Tuning a minibinder against a bacterial acyl carrier protein

The target is a putative acyl carrier protein from bacteria, possibly one domain of a larger protein.

Target sequence: MELHERLEALFREVFDDERLVLTDETTARDISKWDSLAHINLMFSLEQAFGVRFKGNELADMKNIGELKAFLQAQQLR

The starting design, a 72-residue minibinder: SLDARVAGLLENIVARVARAGYSPEVVREFRRRLKRDKTDEVRDIVQGNWPGEAFRRVMDLIDDLPEEILNQ

Here is the predicted structure of the unmutated complex.
């Protein structure tokens, strides 16, 4: 499954929204259910699904989904 | 409720440590210290609209405390 499709499926599950659509320009402000609790749940889900570990505020500091995809792609090449 | 959400996040944090492969003894002691020392930070995370200092402190604990327990 392509990275974008994997992310979209994961976000739909975490935010309980089967109609959620991601673009590279999607930000946290575009997803109204993205509060602090959802943030940590999303972070843990991403870690499990992609085998990565976020430190500190790394996820929160990403400007959009495009930056998250770049981060994940960089981790997969290691 | 707030209390239920706090308890749920505490258990998610403990589950993350367990998935890292620490022994049940280490995980039990981690749970005990997490609840004793970081429940207020976890509550702040549950109530907040965006991660901040409380989140960073909890993440640091997740990374550091299991190893500290193992080495005692």

The site is mostly helical. Target residues Leu37, Ile40, Met43 and Phe44 form a hydrophobic patch, with Asp35, Ser36, His39, Glu47 and Arg53 around it. Each variant is built on the best design so far, called the baseline. All structures and binding effects here are computed predictions, not laboratory measurements.

The first variant combines R16Q and F55W. Binder Arg16, in helix 1, rests on target Phe44 and forms a salt bridge with Glu47, close to the like-charged Arg53. Binder Phe55, in helix 3, touches target His39, Ile40 and Met43. With both mutations, predicted binding weakens sharply. No reliable pose emerges, and either the lost charge or the larger ring could be responsible.

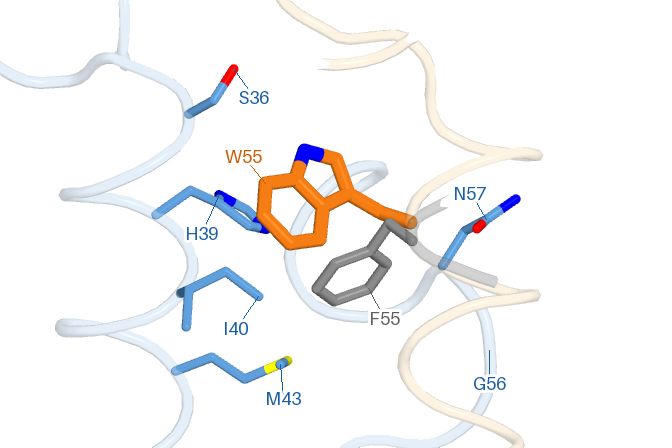
F55W near target His39, Ile40 and Met43, with the old side chain gray, the new one orange and target residues blue. These views use one predicted model apiece and draw its polar contacts as dashes; only those that persist from model to model count as bonds in the text.

Next, R16Q is paired with L9F, which replaces a helix 1 leucine lying against target Leu37 and Ile40. The pair makes predicted binding much weaker. The binder's placement is again uncertain, and although both variants share R16Q, neither isolates it.

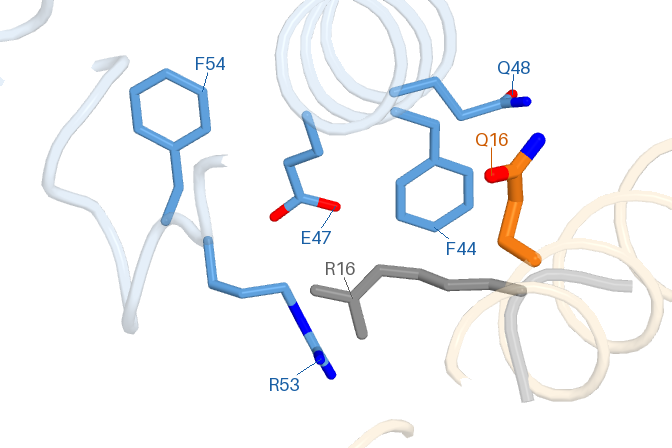
R16Q, laid onto the earlier design's pose, near target Phe44, Glu47 and Arg53.

K35F changes a helix 2 lysine with no lasting target contact. It should come out ahead of the baseline, and it is kept. The phenylalanine has no steady contact either, so direct interactions do not explain the gain, though the binder appears to sit somewhat differently afterward.

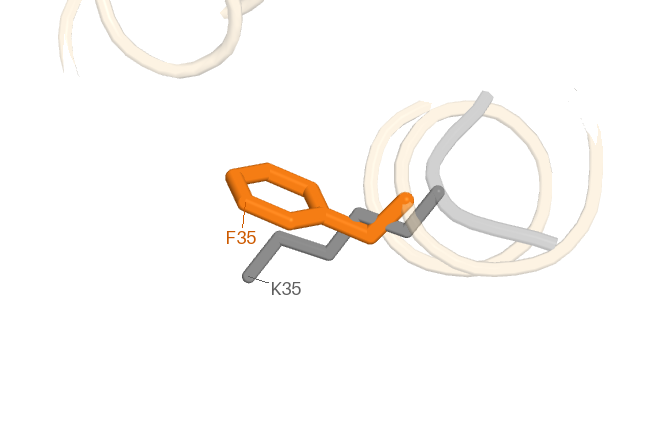
K35F, with the old binder laid onto the new pose and no target residue nearby.

G48N and W50S alter the end of helix 2 and the following loop. Binder Gly48 originally hydrogen-bonds to target Ser36, and binder Trp50 meets target His39 and Ala60, but in the current baseline only a graze between the tryptophan and Ser36 remains. The prediction is probably tighter binding, and both mutations carry forward. Binder Asn48 and Ser50 engage the target just as little, leaving the cause unclear.

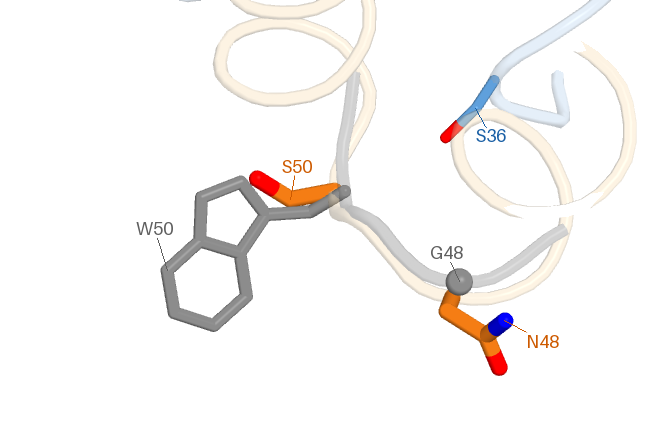
W50S and G48N near target Ser36.

L9H replaces a leucine that now touches target Leu37, Ile40, Asn41 and Phe44. With histidine there, binding is expected to weaken greatly. No dependable pose remains, plausibly because a polar ring suits this greasy patch poorly.

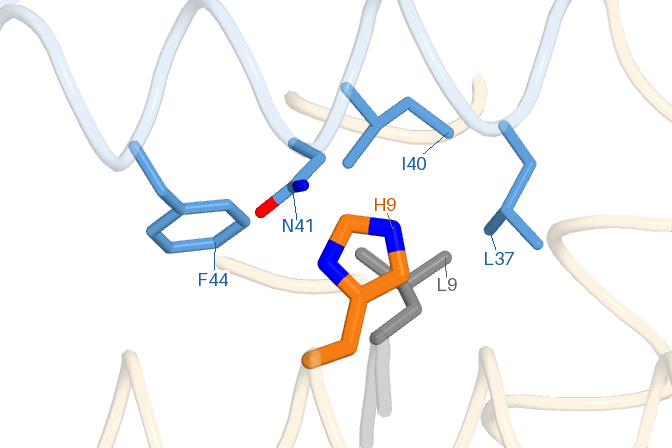
L9H near target Leu37, Ile40, Asn41 and Phe44.

R16M swaps the arginine that lies along target Phe44 and Arg53 and pairs with Glu47. It makes modelled binding far weaker. The complex has no well-defined arrangement, suggesting that a long nonpolar chain cannot stand in for arginine's charged tip.

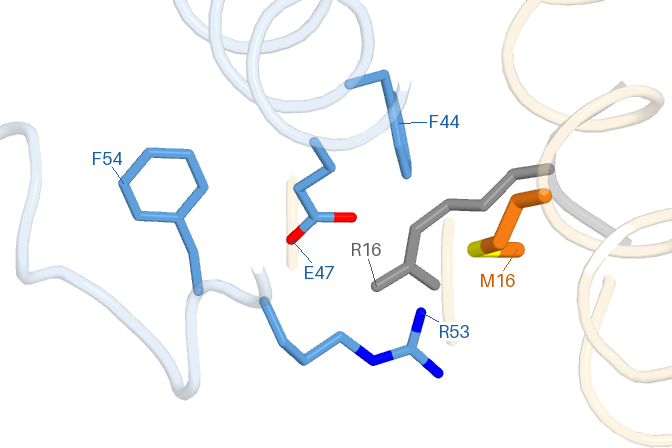
R16M near target Phe44, Glu47 and Arg53.

R16I changes the same arginine, together with R5V. Binder Arg5, also in helix 1, forms a salt bridge with target Asp35 and leans on Leu37. This variant should fall far behind the baseline. It cannot be placed reliably, perhaps because neither salt bridge can form.

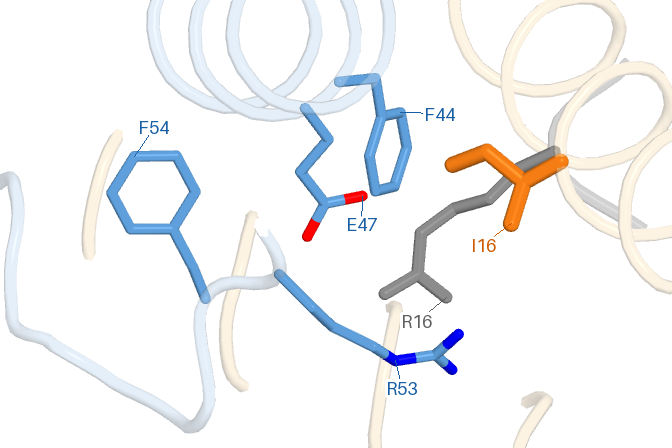
R16I, laid onto the earlier design's pose, near target Phe44, Glu47 and Arg53.

R5N replaces the partner of target Asp35, while M59E changes a helix 3 methionine resting on target Phe44. The forecast is probably much looser binding. Binder Asn5 still touches target Leu37 but loses the salt bridge, and binder Val58 leaves target Ile40. Binder Glu59 gains a bridge to target Arg53, which apparently does not compensate.

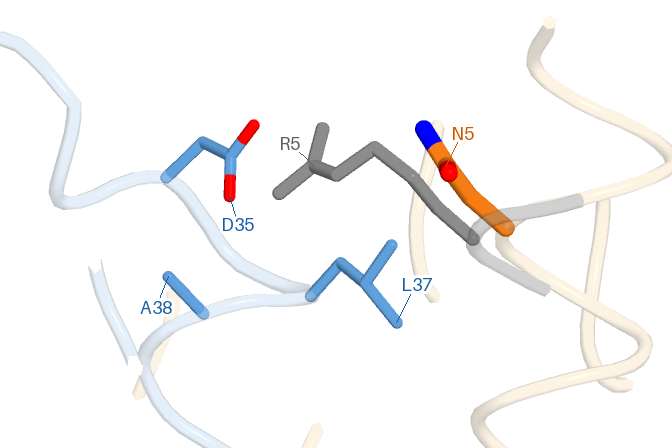
R5N near target Asp35, Leu37 and Ala38.

R5M comes with P51Q, at a helix 3 proline sitting against target Ser36 and His39. If both are introduced, predicted binding drops steeply. Binder Gln51 keeps its contact with target His39 and makes backbone-mediated hydrogen bonds with Trp34 and Ser36. Binder Met5 reaches target Leu37 but cannot pair with Asp35, and binder Val58 again loses target Ile40. The missing salt bridge is a suspect, though so is the proline swap.

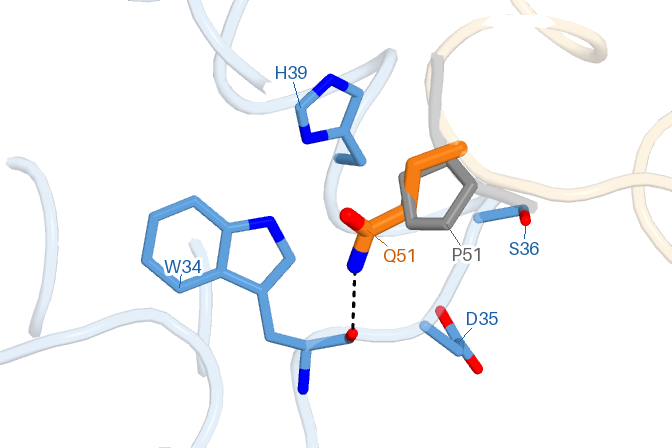
P51Q near target Trp34, Asp35, Ser36 and His39.

A7P replaces a helix 1 alanine that has no stable contact with the target. It makes predicted binding stronger and joins the baseline. The proline stays off the interface, while binder Leu2 picks up target Leu37 and binder Leu9 loses target Phe44. Proline tends to bend or interrupt helices, so it may reposition the start of this one.

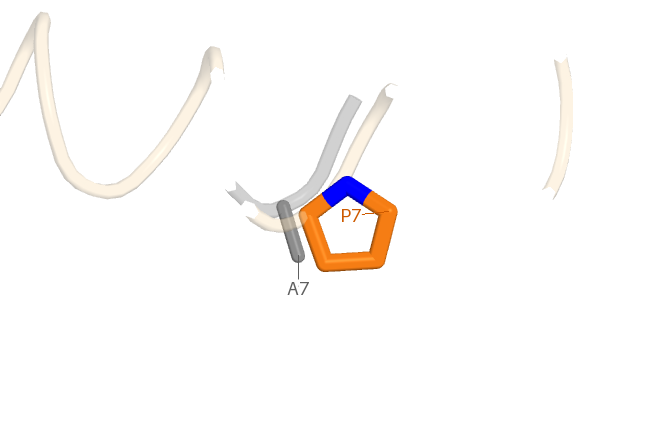
A7P, with no target residue close enough to draw.

R16K keeps the positive charge at the position that meets target Phe44 and Glu47. It should land well behind the baseline. Lysine preserves both contacts and adds target Gln48, and binder Leu9 regains target Phe44, so the contacts do not explain the drop. Arginine's flat guanidinium group may offer a geometry that lysine cannot match.

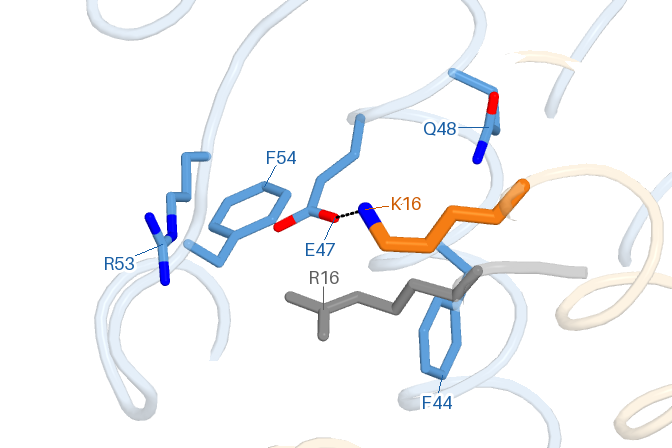
R16K near target Phe44, Glu47, Gln48 and Arg53.

V58I enlarges a helix 3 valine that touches target Ile40. Its predicted binding is probably indistinguishable from the baseline, so valine stays. Binder positions 58 and 55 lose target Ile40, and binder Asn49 loses its hydrogen bond to target Ser36. Meanwhile binder Val46 reaches target Ile40, and binder Leu9 and Asn12 reach target Phe44. These shifts may cancel out.

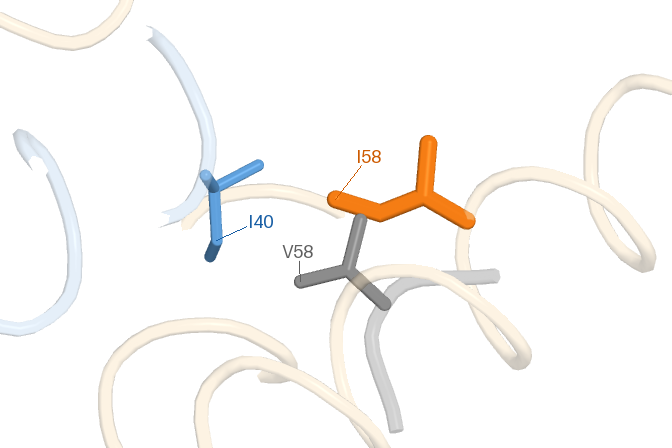
V58I near target Ile40.

L9Y and F55L change two hydrophobic contacts: the leucine covers target Leu37 and Ile40, and the phenylalanine spans target Ile40, Met43, Phe44 and Gly56. With both in place, binding is expected to weaken severely. No trustworthy pose appears. Tyrosine may crowd one spot while leucine underfills the other.

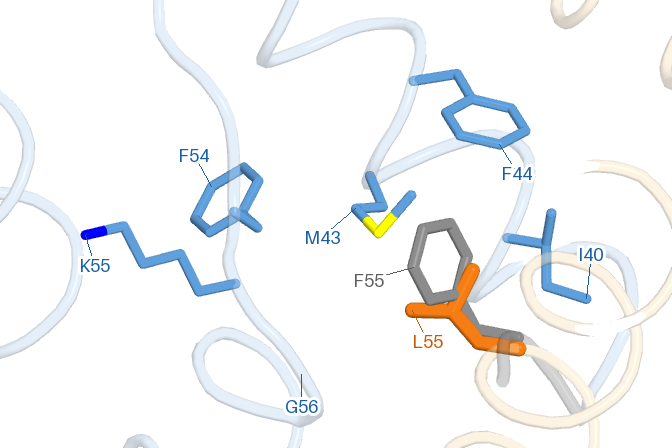
F55L near target Ile40, Met43, Phe44 and Gly56.

L2F and R5K alter two helix 1 residues that share target Leu37, with the arginine also bridging to Asp35. Together they make computed binding much weaker. Both new side chains touch target Leu37, but the salt bridge disappears despite lysine's charge. Binder Leu9 and Asn12 gain target Phe44, while Leu9 loses target Leu37 and binder Val58 loses target Ile40. Lysine's shorter reach or the added ring could be the cause.

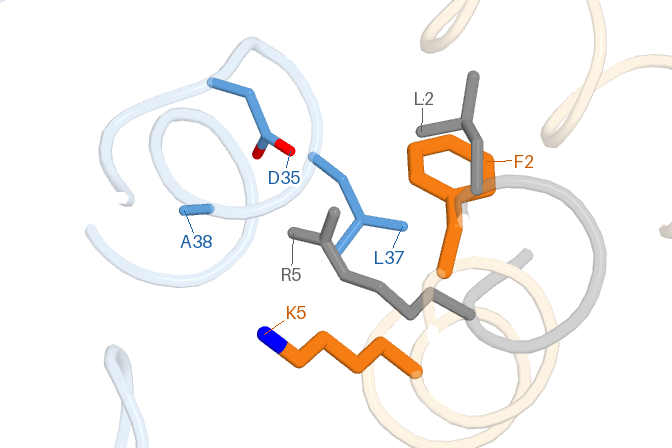
R5K and L2F near target Asp35, Leu37 and Ala38.

L9V shortens the side chain lying on target Leu37 and Ile40. It should come out behind the baseline. Valine retains only Leu37, suggesting that it takes leucine's length to span both.

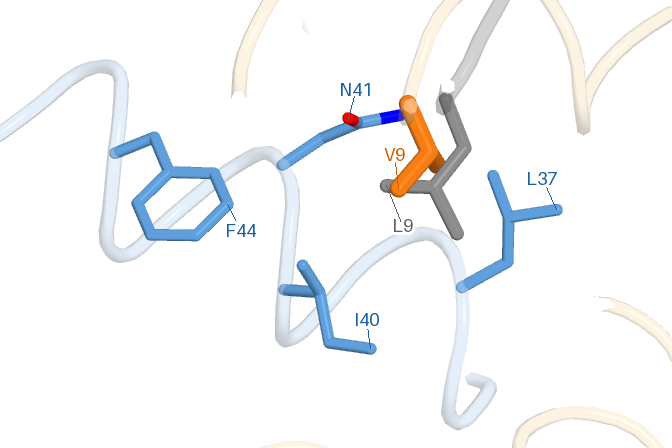
L9V near target Leu37, Ile40, Asn41 and Phe44.

S50E puts a charge on the loop position that just brushes target Ser36. Predicted binding is probably no different, and serine stays. Glutamate makes the same glancing contact, which likely explains the indifference.

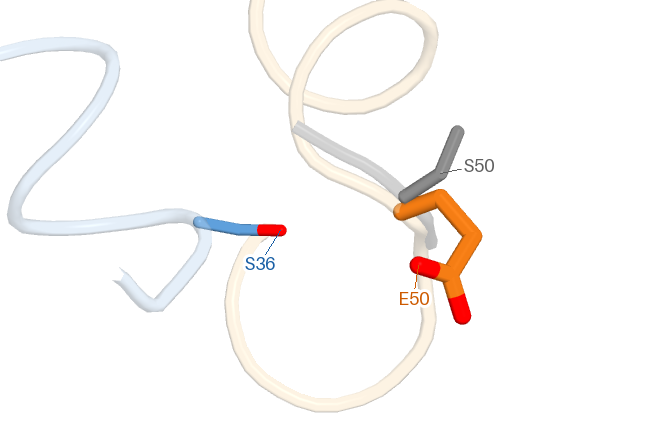
S50E near target Ser36.

R28E in helix 2 and P66V in helix 3 change residues without steady target contacts. With both introduced, predicted binding improves, and they are kept. Neither new residue engages the target, but binder Phe55 gains target Phe54, and binder Arg56 hydrogen-bonds to target Asn57. Helix 3 may settle differently, though neither mutation can be credited alone.

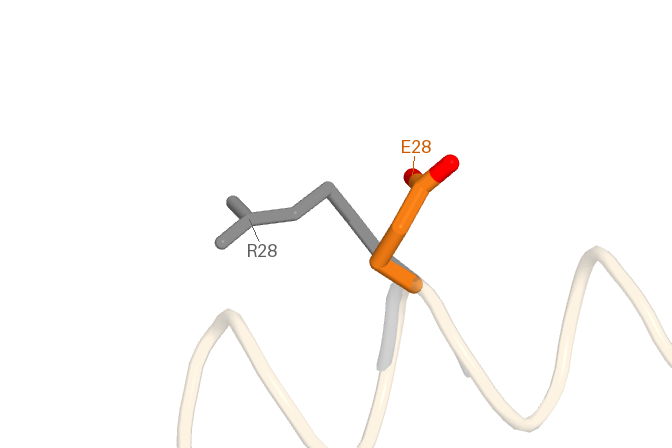
R28E, with no target residue close enough to draw.

The best design carries A7P, R28E, K35F, G48N, W50S and P66V. It is predicted to bind far better than the start, with a confidently modelled interface.

Final sequence: SLDARVPGLLENIVARVARAGYSPEVVEEFRRRLFRDKTDEVRDIVQNNSPGEAFRRVMDLIDDLVEEILNQ

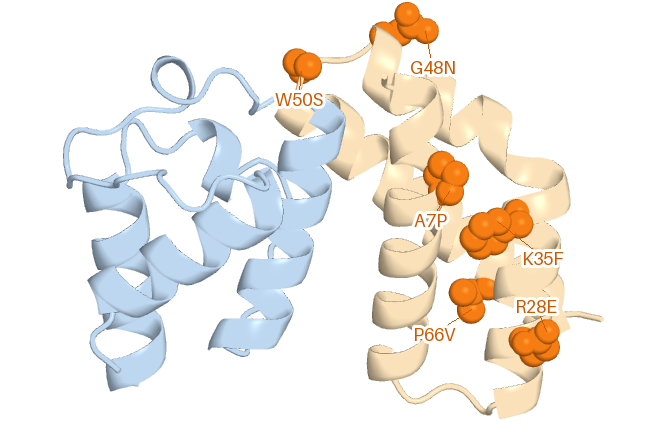
The final complex, with the target pale blue, the binder pale orange and side chains that differ from the start as orange spheres.

For this target, the predictions favor a hydrophobic center flanked by two salt bridges. Binder Leu9 covers target Leu37 and Ile40, and leucine fares better there than valine or histidine. Binder Arg16 lies on target Phe44 and pairs with Glu47, and even lysine is a poor substitute. Binder Arg5, facing target Asp35, and binder Phe55, spread over target Ile40, Met43 and Phe44, also look worth preserving, although they are only changed in pairs. The binder's nonpolar Leu2, Ile13, Val46, Val58 and Met59 complete the packing.

The predictions argue against removing those arginines, shrinking position 9 or making it polar, and counting on new polar contacts to repay lost ones. Every predicted gain comes from positions with little or no target contact, so the favored approach is to keep the central side chains and vary the scaffold that holds them.